The target is glutathione peroxidase from Gammaproteobacteria.

Target sequence: MYCAVFLMWFVTLTAWAAEPLLAHSYRPLAGQEPVDLQATYGGDVLLVVNTASKCGFTPQFEALEALHARYREQGFAVLGFPSGDFKEQEFDDEEAIREFCTLTYGVRFPMFEKVQVVGPQATGLYRDLLAATDAAPQWNFHKYLIGRDGRVLANWGSRTVPDDPEVVSAIERALREPR

Starting minibinder: STVEANRMIYYGLRYADSEVRRLRAEGSRRALRRADHFERIYEKLEELGKNVEPDPEELMRILALFPQ

Predicted starting complex, target first:
């Protein structure tokens, strides 16, 4: 009796390949043309931050801008995602958000469309950040550091300021990796 | 203005958090009690900062809780 063919075509266990963390597109804040994050920022070190305009932590915008300006030439960006998830502390109008960030704190780093960052309607990027870290944002200005290879290297809550030595050291370590 | 109040809240939060971390690292019973005082100040400032327009009089009362 044959099993010569063996059609032991191996039942290959399909390995579920994780999609890249940055496999998402978002509109620029008050803009229209979606930005493919992987195509635009793949290979960069990224600090992803959920923001709000009506929060006591809003002075962090200034320190985030300082990080962005300081490291941008080395392949670094801050990516800001406005959200009203924490006590509705964000404008509904994206032009108002952009005006506030720009005029009050001089923000020039990339800001994106207003999103949800927690709960069942969290945007895809933030669902993937939660899956990667087991840590969701607990308030406004939660920070995720993403290395050049798209892995999440660290995250910090609102209480950790952007210029904290721990944050700065982690950014600099990540930047030492070759592009 | 609200921006000025938020800056004062932010600087107060940074200072209180820095003291909490330093005193908890010291770890003596007295240091831990002092850390609890700064933690309480931190929590008051954080709660005030959750208002769209923080009350300036309340802000000044909270800032007065910092040791001289």
């Amino acid at each position: 009796m044959y099993c010569a063919v063996f059609l032991m075509w191996f039942v290959t266990l399909t390995a579920w390949a994780a999609e890249p963390l940055l496999a998402h597109s978002y509109r620029p804040l008050a803009g229209q043309e979606p930005v493919d994050l992987q195509a635009t920022y793949g290979g960069d070190v990224l600090l992803v931050v959920n923001t709000a305009s009506k929060c006591g932590f809003t002075p962090q915008f200034e320190a985030l801008e300082a990080l962005h300006a300081r490291y941008r030439e080395q392949g670094f960006a801050v990516l800001g995602f406005p959200s009203g998830d924490f006590k509705e502390q964000e404008f509904d109008d994206e032009e108002a958000i952009r005006e506030f960030c720009t005029l009050t704190y001089g923000v020039r780093f990339p800001m994106f469309e207003k999103v949800q960052v927690v709960g069942p309607q969290a945007t895809g990027l933030y669902r993937d950040l939660l899956a990667a870290t087991d840590a969701a944002p607990q308030w406004n200005f939660h920070k995720y550091l993403i290395g050049r290879d798209g892995r999440v290297l660290a995250n910090w809550g609102s209480r950790t300021v952007p210029d904290d030595p721990e944050v700065v050291s982690a950014i600099e370590r990540a930047l030492r990796e070759p592009r | 203005s609200t921006v000025e109040a938020n800056r004062m809240i932010y600087y107060g939060l940074r200072y209180a958090d820095s003291e909490v971390r330093r005193l908890r690292a010291e770890g003596s019973r007295r240091a831990l009690r002092r850390a609890d005082h700064f933690e309480r100040i931190y929590e008051k400032l954080e709660e005030l900062g959750k208002n769209v327009e923080p009350d300036p009089e309340e802000l000044m009362r909270i800032l007065a809780l910092f040791p001289q």

All structures and binding outcomes here are computed predictions, and none has been measured in an experiment.

What do the binder swaps Arg14Tyr and Arg21Lys do? On the first helix, Arg14 rests on target Val161 and pairs with target Asp163, while Arg21 forms a salt bridge to target Asp164. The modelled interface deteriorates sharply, and the starting design remains the baseline. No reliable pose emerges, but disturbing both arginines probably spoils the match to this acidic loop.

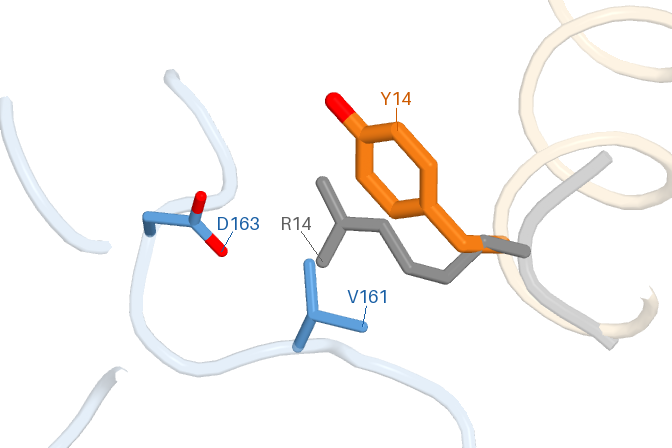
Arg14Tyr beside target Val161 and Asp163, with the old side chain gray, the new one orange and target residues blue. The close-ups each come from a single predicted structure, whose polar contacts are dashed; the discussion ignores those that don't recur across predictions.

How does the binder fare with Arg7Lys and Tyr10Thr? Its Arg7 pairs with target Glu62 and touches target Tyr105, while Tyr10 lies against the target's Pro59, Gln60 and Val161. The variant is a far poorer predicted binder and is dropped. Its placement is uncertain. Lysine keeps the charge, so the lost aromatic ring may matter more, though neither swap is isolated.

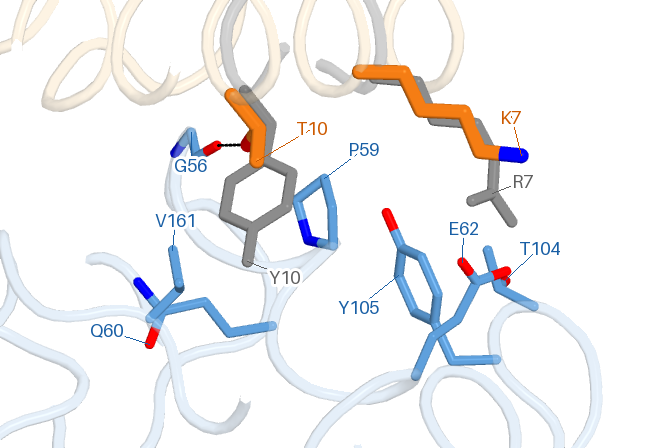
Tyr10Thr and Arg7Lys near target Pro59, Gln60, Glu62, Tyr105 and Val161.

What if Asp17Ala and Glu46Leu remove an acid from each of the binder's first two helices? Asp17 lies against target Arg159 in a salt bridge, and Glu46 grazes target Phe57. The predicted effect is strongly negative, so the baseline stands. There is no dependable structure to inspect, but depriving target Arg159 of a charge partner is a plausible cause.

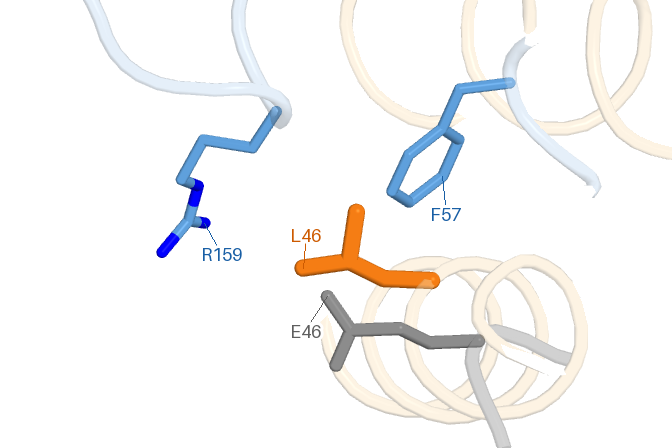
Glu46Leu with target Phe57 and Arg159.

Do Asn6Phe and Asn51Asp make a difference? Binder Asn6 sits against target Gly56, and Asn51, in a binder loop, brushes target Lys54 and Gln89. Predicted binding is about the same, and neither swap is kept. Phe6 spreads across target Lys54, Cys55 and Gly56 without evident benefit, while Asp51 stays peripheral.

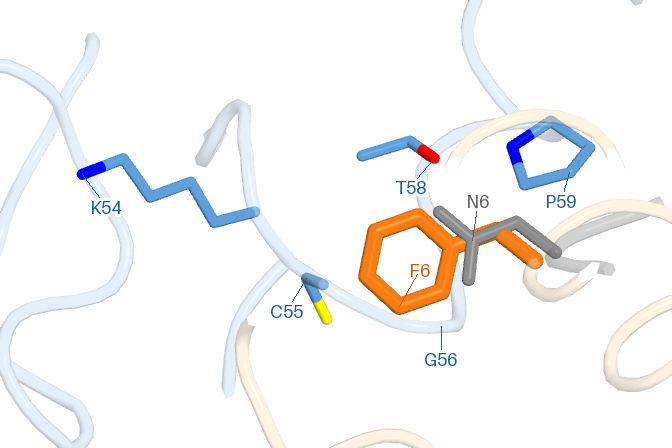
Asn6Phe beside target Lys54, Cys55 and Gly56.

What comes of Val3Thr with Arg7Leu? Binder Val3 rests on target Thr104, and Arg7 meets target Glu62 and Tyr105. The modelled interaction gets weaker, and the pair is discarded. Thr3 only skims target Thr104 and Tyr105, Leu7 touches target Pro59, and binder Lys50 leaves target Lys87. The new packing may be too little to replace the salt bridge and the valine's nonpolar contact.

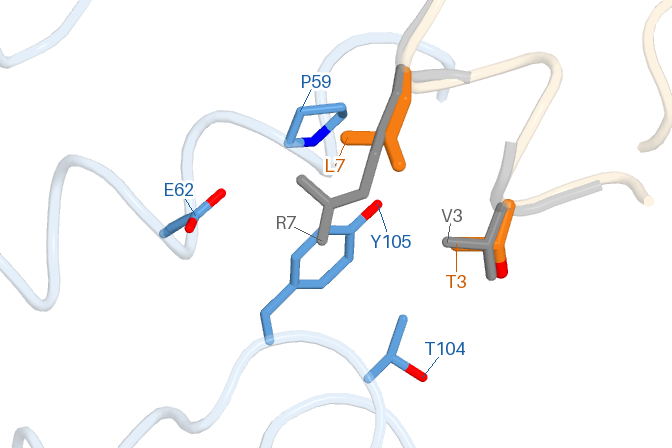
Arg7Leu and Val3Thr among target Pro59, Glu62, Thr104 and Tyr105.

And Asn6Phe alone? This round replaces only the binder asparagine next to target Gly56. The predicted effect is essentially neutral, leaving the baseline in place. The ring again covers target Lys54, Cys55 and Gly56, so wider contact need not mean stronger predicted binding.

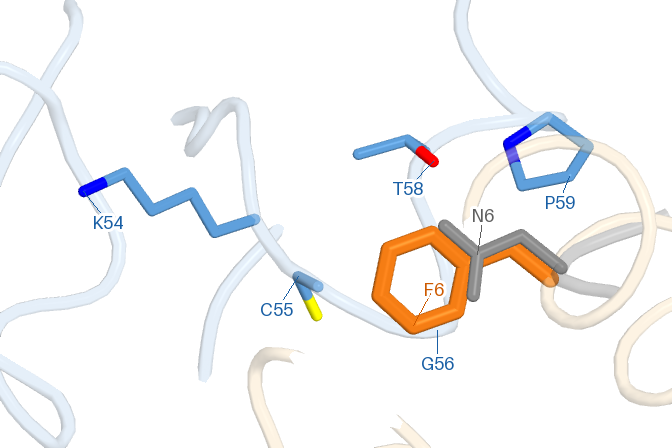
Asn6Phe on its own, near target Lys54, Cys55 and Gly56.

What happens with Glu39Trp? Glu39, on the binder's second helix, forms a salt bridge to target Arg159. The swap is predicted to destabilize the complex and is not retained. Trp39 hardly reaches that arginine, which gains binder Glu46 as a partner but loses binder Asp17. Binder Lys50 also parts from target Lys87. A bulky neutral ring seems to unsettle the charge network around the arginine.

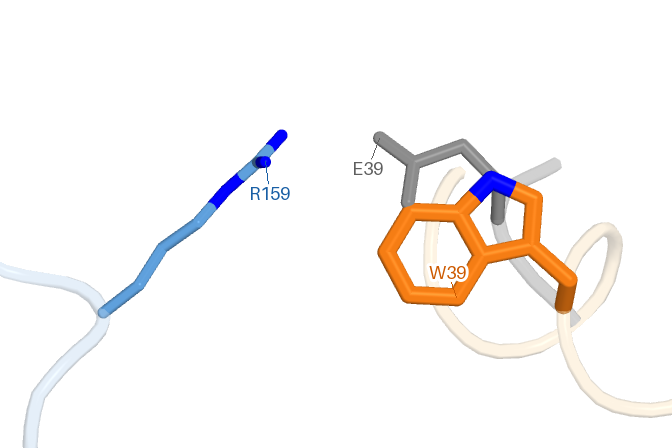
Glu39Trp next to target Arg159.

How do Ala5Leu and Arg7Trp play out? Binder Ala5 has no lasting target contact, whereas Arg7 pairs with target Glu62 and leans on target Tyr105. The modelled interface improves, and both swaps enter the baseline. Trp7 lies across target Pro59, Glu62 and Tyr105, Leu5 stays off the interface, and binder Lys50 loses target Lys87. The broad indole plausibly covers this patch well enough to outweigh the lost salt bridge, though Leu5 could contribute indirectly.

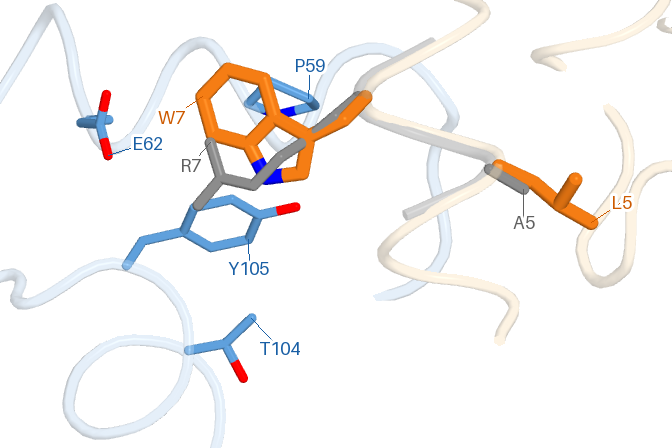
Arg7Trp and Ala5Leu with target Pro59, Glu62 and Tyr105.

Where do Arg14Ser and Asp17Glu lead? Binder Arg14 engages target Val161 and Asp163, and Asp17 pairs with target Arg159. The modelled interaction gets much weaker, and both swaps are set aside. No trustworthy pose results. Serine lacks arginine's reach and charge, and the longer glutamate may misplace its acid group, so either could be responsible.

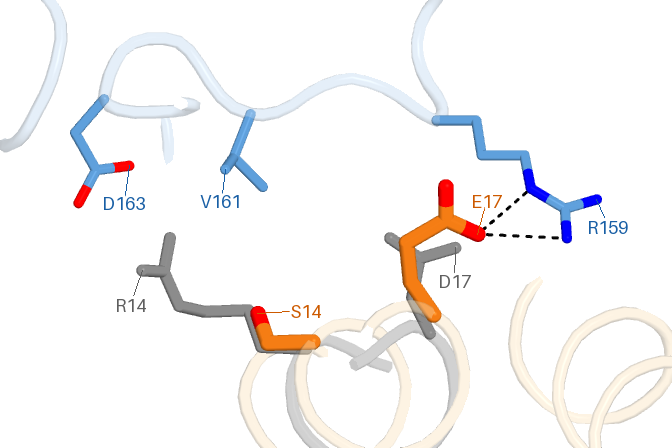
Asp17Glu and Arg14Ser near target Arg159, Val161 and Asp163.

What about Glu39Thr with Gly49His? On the binder's second helix, Glu39 pairs with target Arg159, and Gly49 shares a backbone hydrogen bond with target Gly56. The pair is predicted to destabilize the complex severely, so the baseline holds. The binder finds no convincing placement. Histidine may crowd the closely approaching backbones, while threonine gives up the negative charge.

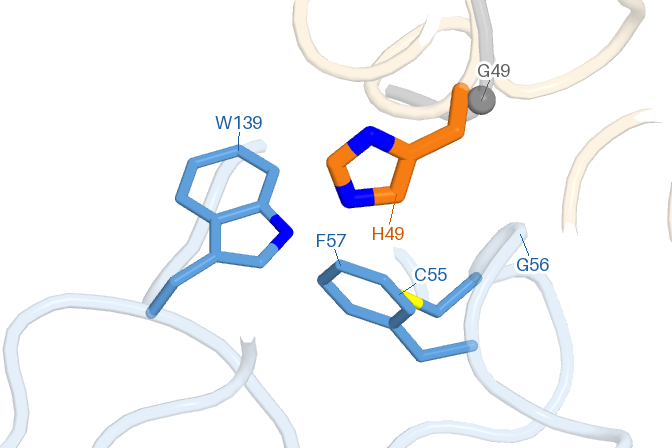
Gly49His among target Cys55, Gly56, Phe57 and Trp139.

What follows from Leu13Ala and Glu46Pro? In the current baseline, both binder residues lie against target Phe57. This is a much poorer predicted binder and goes no further. With the pose unresolved, the reason is a guess: alanine offers less hydrophobic cover, and proline may distort the second helix.

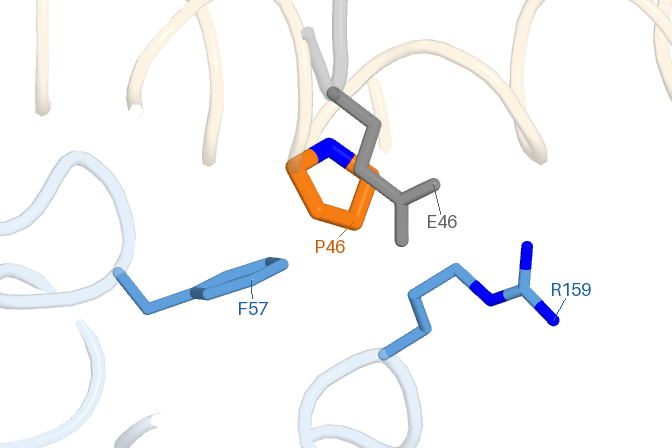
Glu46Pro beside target Phe57 and Arg159.

How does the design respond to Leu13Met and Glu43Gln? Binder Leu13 touches target Phe57, while Glu43, on the second helix, has no consistent target partner. The predicted effect is positive, and both swaps carry forward. Met13 keeps the phenylalanine contact, and Gln43 just reaches target Arg159. The contacts change too little to explain the gain, although flexible methionine might fit the ring more closely.

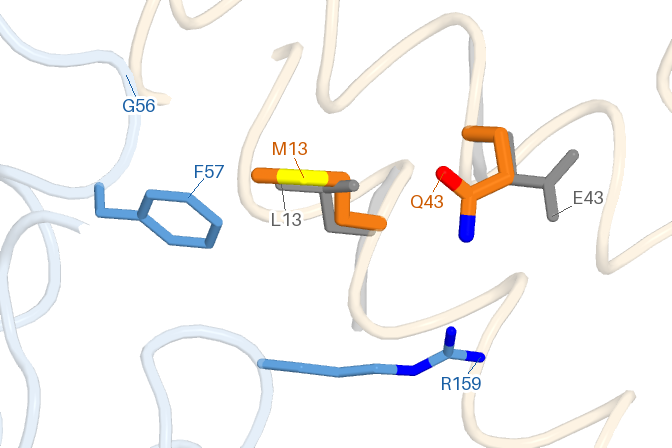
Leu13Met and Glu43Gln with target Gly56, Phe57 and Arg159.

What do Asn51Asp and Val52Pro do in the binder's loop? Asn51 lightly touches target Lys54 and Gln89, and Val52 rests on that same lysine. The modelled interaction is little changed, so neither is adopted. Asp51 grazes only target Gln89, and Pro52 preserves the lysine contact, suggesting a fairly tolerant loop.

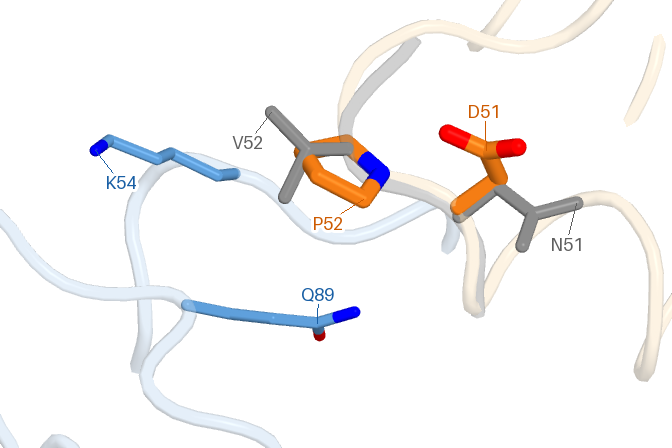
Val52Pro and Asn51Asp near target Lys54 and Gln89.

What is the effect of Tyr10Gln with Arg14Trp? Binder Tyr10 covers target Pro59, Gln60 and Val161, and Arg14 meets target Val161 and Asp163. The modelled interface deteriorates greatly, and the swaps are rejected. The binder adopts a different pose, with Gln10 hydrogen bonding to target Arg98, Thr102 and the Val107 backbone, and Trp14 on a target patch including Leu29, Phe109 and Met111. Losing both original side chains probably removes its anchorage at the usual site.

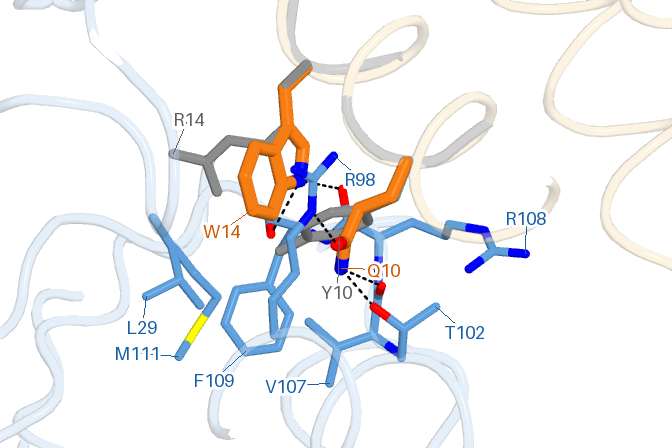
Arg14Trp and Tyr10Gln near target Leu29, Arg98, Thr102 and Phe109, with the old binder laid onto the new pose.

How does a round with Arg21Ala and Lys50Arg turn out? Binder Arg21 pairs with target Asp164, while Lys50 lies on target Trp139 and hydrogen bonds through its backbone to target Gln89. The result is a poorer predicted binder, and the baseline stays. Arg50 keeps both contacts, but Ala21 has no steady partner, and binder Asn6 loses a hydrogen bond to the target's Cys55 backbone. The missing salt bridge is a likely contributor.

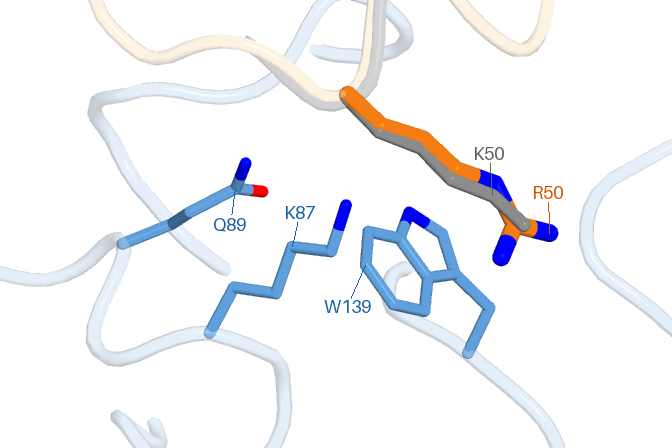
Lys50Arg beside target Lys87, Gln89 and Trp139.

What does Val52Thr do? The binder's loop valine sits against target Lys54. The modelled interaction gets stronger, and the swap joins the baseline. Thr52 touches the same lysine, so the contacts offer no explanation. A similar shape with a hydroxyl group may better suit this polar neighbourhood.

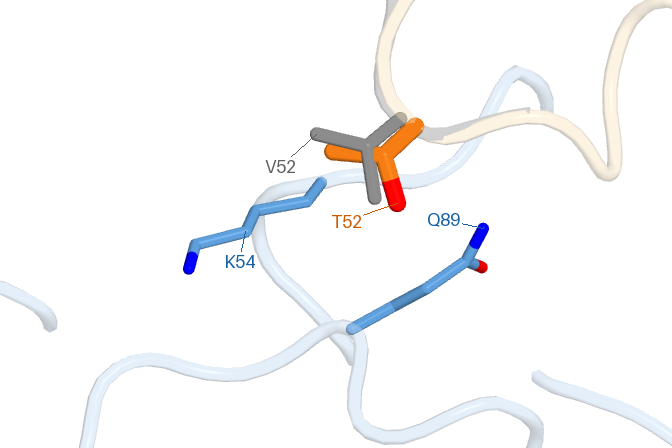
Val52Thr with target Lys54 and Gln89.

Which design comes out best overall? It carries Ala5Leu, Arg7Trp, Leu13Met, Glu43Gln and Val52Thr, and is a far better predicted binder than the start, with a confidently modelled interface.

Final sequence: STVELNWMIYYGMRYADSEVRRLRAEGSRRALRRADHFERIYQKLEELGKNTEPDPEELMRILALFPQ

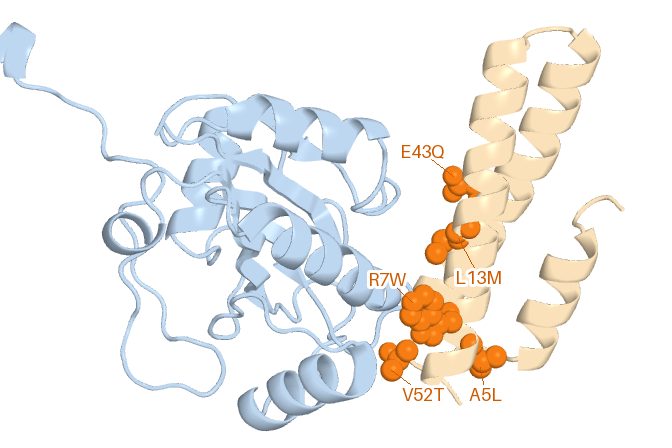
The whole final complex, with the target pale blue, the binder pale orange and side chains that differ from the start as orange spheres.

So what does this target want from a binder? The predictions favor large packing side chains along the binder's first helix: Trp7 over target Pro59, Glu62 and Tyr105, Tyr10 over target Pro59, Gln60 and Val161, and Met13 on target Phe57. They also favor complementary charges, with binder Arg14 and Arg21 facing target Asp163 and Asp164, and binder Asp17 and Glu39 around target Arg159. Further along the binder, the preferred arrangement has Gly49 close to target Gly56, Lys50 on target Trp139 and threonine at position 52 beside target Lys54.

The predictions argue against removing those charge pairs, shrinking binder positions 10 or 13, adding bulk at 49 or putting proline in the second helix. Most of this rests on paired swaps, and the preferences isolated directly are glutamate over tryptophan at binder position 39 and threonine over valine at 52.